# A minibinder for the loop surface of an Edaphobacter modestus beta/gamma crystallin

The binder covers a surface made largely of loops on a beta/gamma crystallin from Edaphobacter modestus. A proline-rich stretch exposes backbone groups for hydrogen bonding, beside a patch of aromatic, aliphatic and charged side chains.

Target sequence: MRRGSLLFLSVILLGAKQQPAHYPLPKSADITIGQPQWKQGDIDADSCRQYHLTPEQIRKQFRTYRLLSPGDVHDSYTVFQCWINGTVKVAGKTFTWESRPGNLMETNWPDGAKKMLGGKPSGELKD

Starting binder, 80 residues: PTVEERLREALAEAERLYARLEGGPVDEAVLDAAQVRWVLLQAEAGPGATPEERRIADEIGNVFYLVSERQDELLAELAQ

Folding the sequences together gives this model.
């Protein structure tokens, strides 16, 4: 029978209680992706113009990014002056997101409150 | 039932869905409906959600993170 599976299930679910929050999208979420934006007059405009995202990348960001505090963002992430805005629609409700290079997203998914989500910190690229 | 009680029921439901993955992929419509209920409960609690309600809602999100990871693994195995 699945005795070992029951023990693994309990350990895995306890892990969910002890990690920073994640906010994955349902598969039925309708994703709209805008155009890249950047700070006007920035000499890096050509790099920002090449920034693009696919729906699959957005789903992966929502699935794998975790909730950040403002201190986390300040201490561990570079806030690039490029971004893409978009939406997700679920059950007739529309939520917004703003994704930046460097693995940062701001969104009000899923509860309507603005929050910062992040992946692997960009600042850790420095040794 | 209170919003907190309904969130605890939703957490237990998400945990049962995770356990069902031991028997193979779960119908995507079932997973989507459970996630939609989670969203609607959070909208009902609104900005006035208590710290406990927020903690439970975040825990549900983390269970759905695990569900999504396992479901994708199982579907990829079936596609081989």
């Amino acid at each position: 029978m699945r005795r070992g599976s029951l023990l693994f299930l309990s350990v895995i679910l306890l892990g969910a209680k002890q990690q920073p929050a994640h906010y994955p999208l349902p598969k039925s979420a309708d994703i709209t992706i805008g155009q890249p934006q950047w700070k006007q007059g920035d000499i890096d405009a050509d790099s920002c113009r090449q920034y693009h995202l696919t729906p699959e990348q957005i789903r992966k960001q929502f699935r794998t990014y975790r909730l950040l505090s403002p201190g986390d963002v300040h201490d561990s992430y570079t806030v690039f002056q490029c971004w893409i805005n978009g939406t997700v629609k679920v059950a007739g409700k529309t939520f917004t997101w703003e994704s930046r290079p460097g693995n940062l997203m701001e969104t009000n998914w899923p509860d309507g409150a603005k929050k910062m989500l992040g992946g692997k910190p960009s600042g850790e690229l420095k040794d | 039932p209170t919003v907190e009680e309904r969130l605890r029921e939703a957490l237990a439901e998400a945990e049962r869905l995770y356990a069902r993955l031991e028997g193979g992929p779960v119908d995507e419509a079932v997973l989507d409906a459970a996630q939609v209920r989670w969203v609607l409960l959070q909208a009902e609690a609104g900005p006035g959600a208590t710290p406990e309600e927020r903690r439970i809602a975040d825990e549900i999100g983390n269970v759905f993170y695990l569900v999504s990871e396992r479901q994708d693994e199982l579907l990829a195995e079936l596609a081989q």

All structures and binding outcomes here are computed, not measured. Initially, binder helix 2 lies across target Tyr23 to Ser28 and Trp109 to Asp111. Helix 3 meets the target around His22 and Arg63, while helix 1 touches target Leu9, Ile12 and Leu13. Each candidate is made from the baseline, the best design so far, and compared with it.

## The middle of helices 2 and 3

The first candidate has leucine in place of Trp38, a binder residue that rests against target Tyr23 and Pro110. With this edit, predicted binding is far weaker than for the baseline. Leu38 finds no steady partner, the binder shifts, and helix 1 loses contacts. Leucine probably cannot fill the space that the broad indole ring spans.

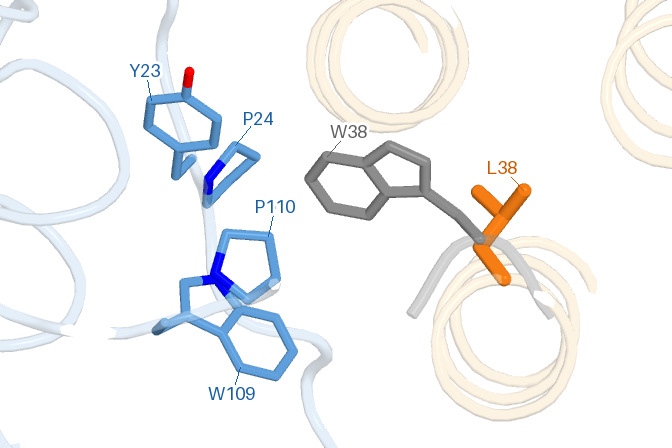
Leucine in place of binder Trp38 near target Tyr23 and Pro110, with the old side chain gray, the new one orange and target residues blue. Each close-up shows one of several predicted models, with close polar atoms joined by dashes; only those that persist from model to model count as bonds in the text.

Next comes glutamine in place of Asn62, which hydrogen-bonds to the target backbone at Ala16, Gln19, Pro20 and His22, and to the His22 side chain. If the binder takes on this edit, its engagement will likely be greatly impaired. Gln62 still bonds to the His22 side chain, but along the backbone it holds only Pro20. The extra methylene seems to push the amide out of register with the loop.

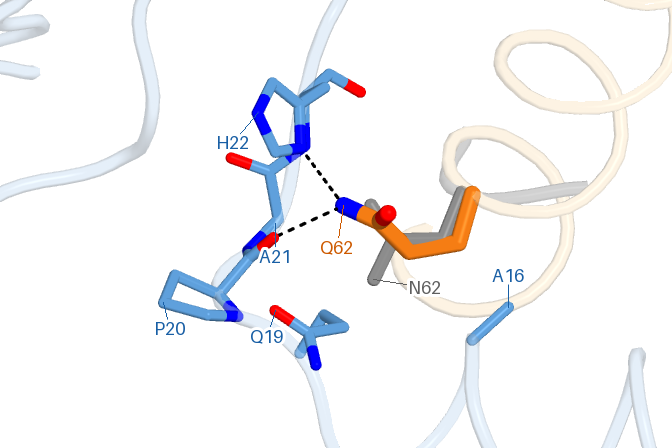
Glutamine in place of binder Asn62, with target Ala16 and Gln19 to His22.

Asparagine in place of Gln42 shortens a binder side chain that lies against target Asp111. This candidate is predicted to be affinity-enhancing and becomes the baseline. Asn42 touches both Pro110 and Asp111, and binder Pro47 reaches target Gly112, although binder Gln35 loses a hydrogen bond and Glu59 a salt bridge. The shorter amide may let this end of the helix settle closer to the target loop.

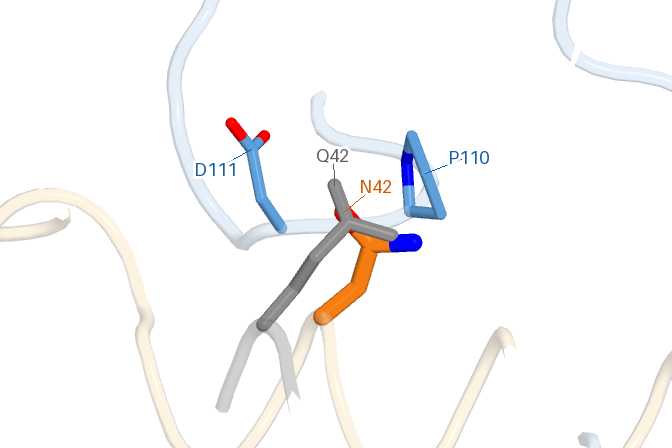
Asparagine in place of binder Gln42, with target Pro110 and Asp111.

## Around target Lys27, Ala91 and Arg63

One candidate combines lysine in place of Asp32 with histidine in place of Leu40. Binder Asp32 hydrogen-bonds to the backbone of target Lys27 and Ser28 and to the Ser28 hydroxyl, while Leu40 touches target Ala91. With both edits, modelled binding is much weaker than for the baseline. The binder adopts a different pose, with Lys32 bonding to the backbone of target Thr94 and His40 meeting target Thr32 and Thr87. Lysine cannot accept the hydrogen bonds that aspartate does, a plausible cause, though the histidine may contribute.

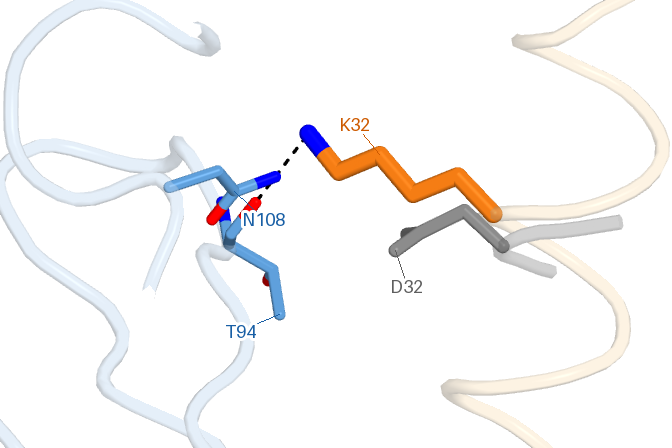
Lysine in place of binder Asp32 near target Thr94 and Asn108, with the old binder laid onto the new pose.

Another pairs glutamate in place of Arg20, which has no steady target contact, with arginine in place of Tyr65, which leans on target His22. With these edits the binder's engagement will likely be enhanced, and both join Asn42 in the baseline. Arg65 keeps the His22 contact and adds a hydrogen bond to the backbone of target Arg63, while Glu20 stays off the interface. Binder Asp72 switches its salt bridge from target Arg63 to Lys27, and binder Pro47 touches target Ala113. The new backbone bond could explain the gain, but neither edit is tested alone.

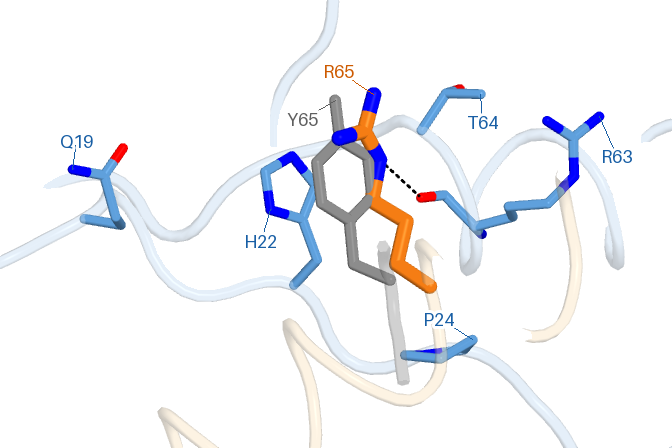
Arginine in place of binder Tyr65, with target residues including His22 and Arg63.

Isoleucine in place of Glu28 removes a binder charge that only grazes target Lys27. The edit is computed to be affinity-preserving and is not carried forward. Ile28 makes equally little contact, suggesting that the acid contributes little here.

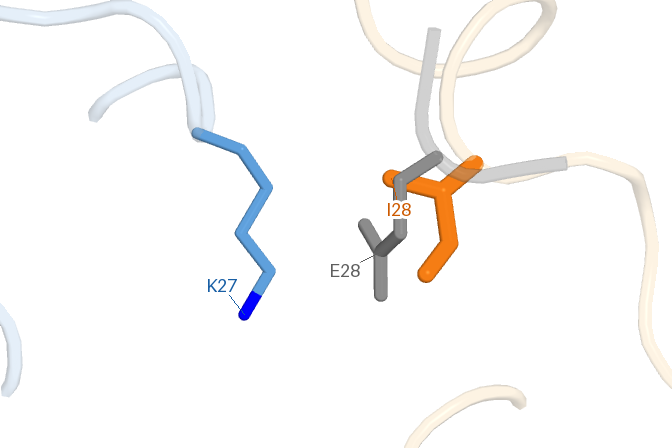
Isoleucine in place of binder Glu28, beside target Lys27.

## Along helix 2 and across to helix 3

Phenylalanine in place of Leu40 comes with glutamine in place of Arg54. In this baseline, Leu40 lies against target Lys93 and Arg54 forms a salt bridge with target Asp111. With the pair installed, predicted binding is far weaker. Phe40 touches target Ala91 and Lys93, but Gln54 scarcely reaches Asp111, and binder Gln35 loses its bond to the backbone of target Leu25. The missing salt bridge, the bulkier ring or both could be responsible.

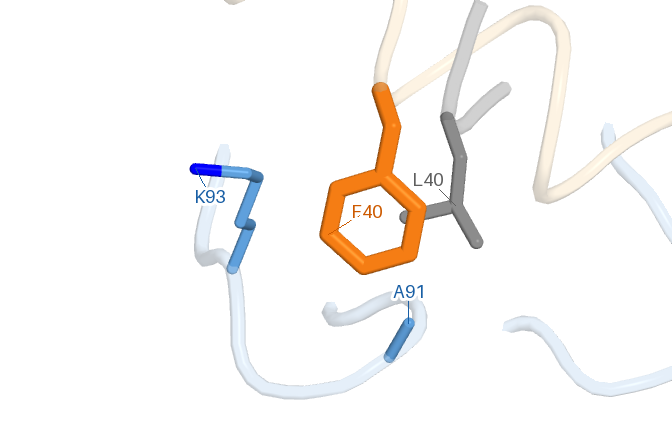
Phenylalanine in place of binder Leu40, with target Ala91 and Lys93.

The next candidate carries tryptophan in place of Gln35 and methionine in place of Asp72. Binder Gln35 bonds to the backbone of target Pro24 and Leu25 and touches Pro26, while Asp72 pairs with target Lys27. If the binder takes on both, engagement will likely be preserved, and the baseline stays. Trp35 retains the Pro24 bond and lies along Pro24 to Pro26, and Met72 rests on target Arg63. Added packing may offset the lost polar contacts.

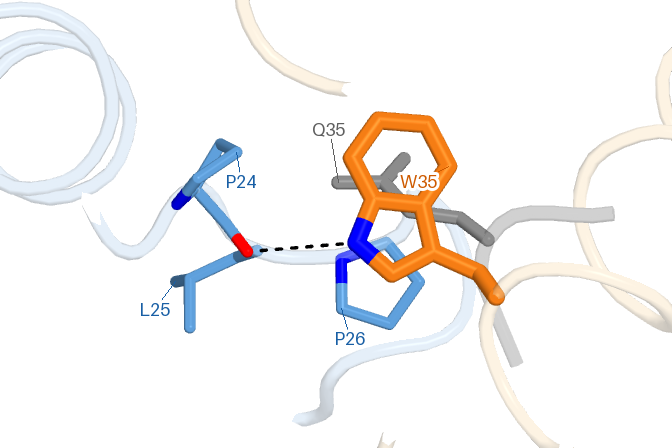
Tryptophan in place of binder Gln35, with target Pro24, Leu25 and Pro26.

Methionine in place of Glu28 and phenylalanine in place of Asp32 alter, respectively, a glancing contact with target Lys27 and the hydrogen bonds to target Lys27 and Ser28. The candidate is predicted to be strongly affinity-lowering. No reliable bound arrangement emerges, so new contacts cannot be described. Loss of the aspartate is the likelier cause, since position 28 tolerates isoleucine.

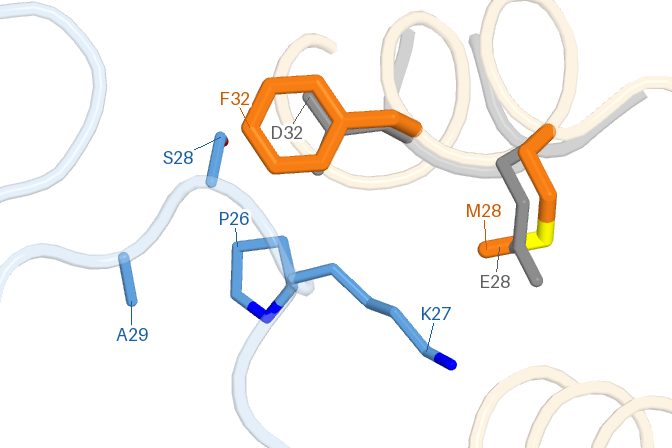
Phenylalanine in place of binder Asp32 and methionine in place of Glu28, laid onto the earlier pose beside target Pro26 to Ala29.

Methionine in place of Trp38 is paired with aspartate in place of Ala43. The tryptophan contacts target Tyr23 and Pro110, and the alanine target Lys93. With these edits, expected binding is much weaker than for the baseline. The binder cannot be placed with confidence. Methionine, like leucine, may be a poor substitute for the large ring, and the aspartate's own effect is unknown.

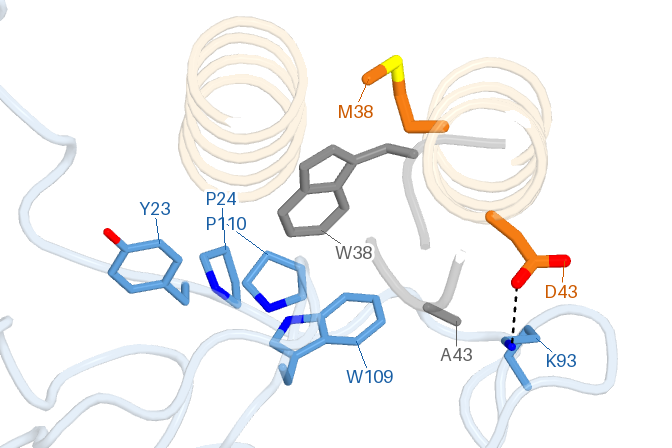
Methionine in place of binder Trp38 and aspartate in place of Ala43, with target residues including Tyr23, Lys93 and Pro110.

## Near target Lys17, Lys27 and Lys93

Aspartate in place of Glu59 shortens a binder acid that has no steady partner in the baseline. Engagement will likely be preserved, and the edit is not kept. Asp59 touches target Lys17, and binder Glu15 forms a salt bridge with that lysine. These contacts appear to add little.

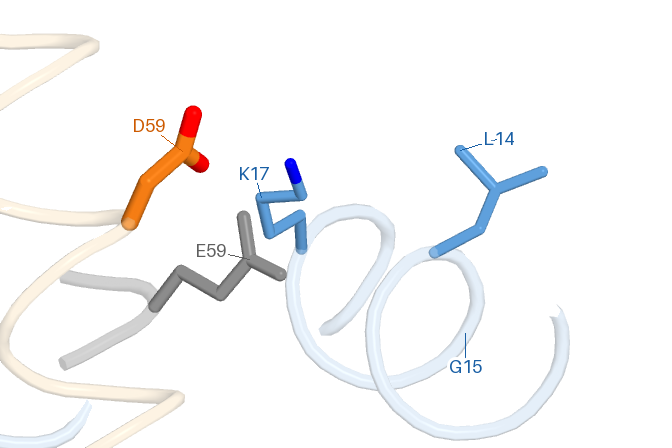
Aspartate in place of binder Glu59, with target Leu14, Gly15 and Lys17.

Proline in place of Glu28 and tyrosine in place of Leu40 change binder residues that brush target Lys27 and rest on target Lys93, respectively. The combination is computed to be sharply affinity-lowering. Its placement is too uncertain to supply an explanation from contacts. Proline might disturb the start of helix 2, or tyrosine might crowd the target.

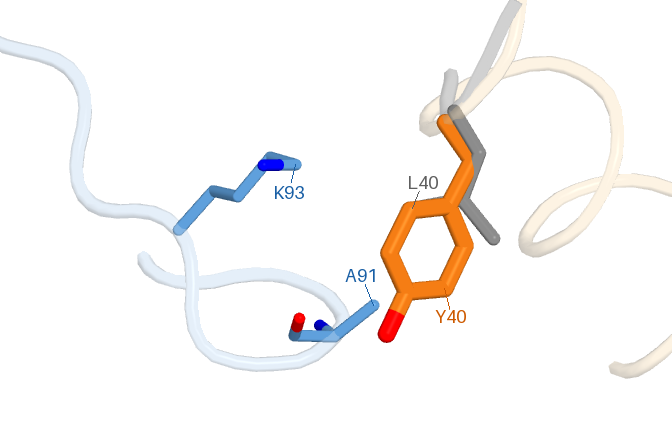
Tyrosine in place of binder Leu40, laid onto the earlier pose near target Ala91 and Lys93.

Serine in place of Asp32 changes only the binder residue that bonds to target Lys27 and Ser28. With serine there, predicted binding is far weaker than for the baseline. The modelled complex has no dependable pose. A short, neutral hydroxyl probably cannot replace a carboxylate that accepts several hydrogen bonds, a reading that also fits the lysine and phenylalanine candidates.

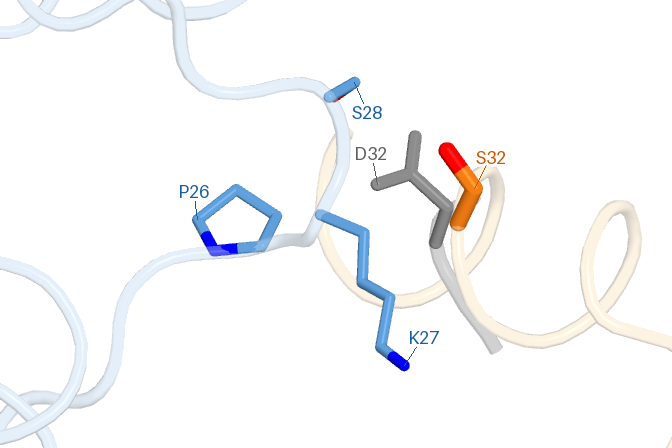
Serine in place of binder Asp32, laid onto the earlier pose beside target Pro26, Lys27 and Ser28.

Threonine in place of Asp72 replaces the binder's salt-bridge partner for target Lys27. If the binder takes on this edit, engagement will likely be about the same, so the baseline is unchanged. Thr72 makes no lasting target contact. The bridge seems dispensable, as ion pairs exposed to water often are.

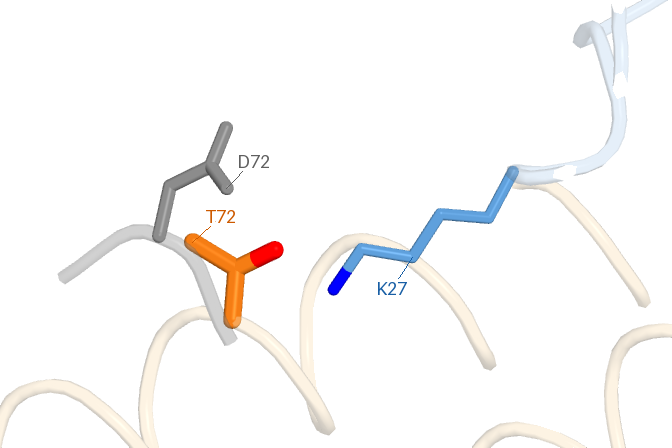
Threonine in place of binder Asp72, beside target Lys27.

## The binder's loop and its flanking helices

Tryptophan in place of Pro47 accompanies histidine in place of Arg65. Binder Pro47 touches target Ala113, while Arg65 meets target His22 and bonds to the Arg63 backbone. This candidate is predicted to be strongly affinity-lowering. Neither new residue holds a steady contact, the pose shifts, and binder Trp38 parts from target Tyr23. Histidine may lack arginine's reach, or losing proline may reshape the loop.

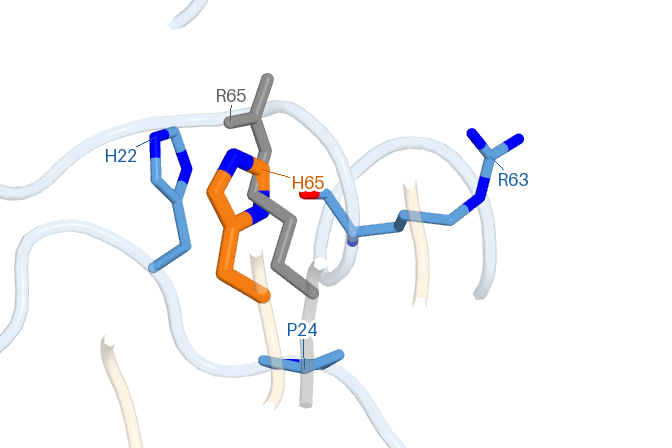
Histidine in place of binder Arg65, with target His22, Pro24 and Arg63.

Valine in place of Leu40 and leucine in place of Phe64 shrink binder side chains that contact target Lys93 and skim target Pro24, respectively. With both edits, modelled binding is much weaker than for the baseline. Neither replacement keeps a steady target contact, and binder Asp32, Gln35 and Pro47 lose some of theirs. Valine's shorter reach and lower helix propensity could matter, as could altered packing within the binder around position 64.

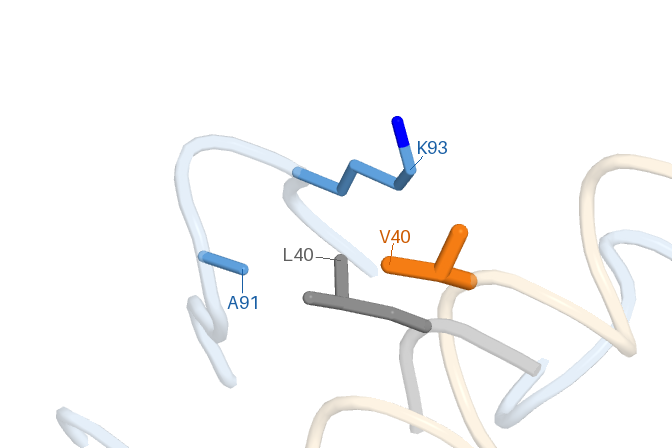
Valine in place of binder Leu40, with target Ala91 and Lys93.

## The whole interface

The best design has glutamate in place of Arg20, asparagine in place of Gln42 and arginine in place of Tyr65. Its predicted binding is far better than that of the starting binder, and its interface is modelled with confidence.

Final sequence: PTVEERLREALAEAERLYAELEGGPVDEAVLDAAQVRWVLLNAEAGPGATPEERRIADEIGNVFRLVSERQDELLAELAQ

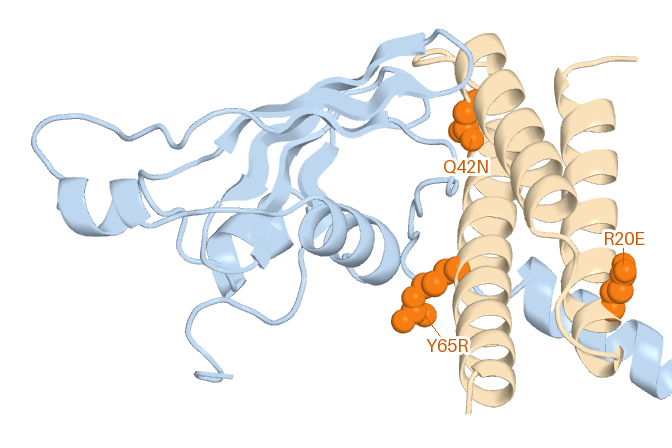
The final complex, with the target pale blue, the binder pale orange and side chains that differ from the start as orange spheres.

The predictions favor a binder that meets the target's exposed loop backbone with closely fitted polar groups, on either side of a large aromatic residue. Single edits support binder Asp32 as the carboxylate for target Lys27 and Ser28, Asn62 as the short amide for target Pro20 and His22, and Trp38 as the ring against target Tyr23 and Pro110. They also favor asparagine over glutamine at binder position 42. Paired edits give less certain support for keeping binder Leu40, Pro47, Arg54 and Arg65, with the arginines reaching target Asp111 and the Arg63 backbone.

Binder positions 28, 59 and 72 each tolerate a single edit, and position 35 accepts tryptophan alongside Met72, all without predicted gain. The predictions argue against removing the acid at binder position 32, shrinking the side chain at 38 or lengthening the amide at 62. They also suggest caution at position 40, where every replacement fares much worse, though always in company with another edit.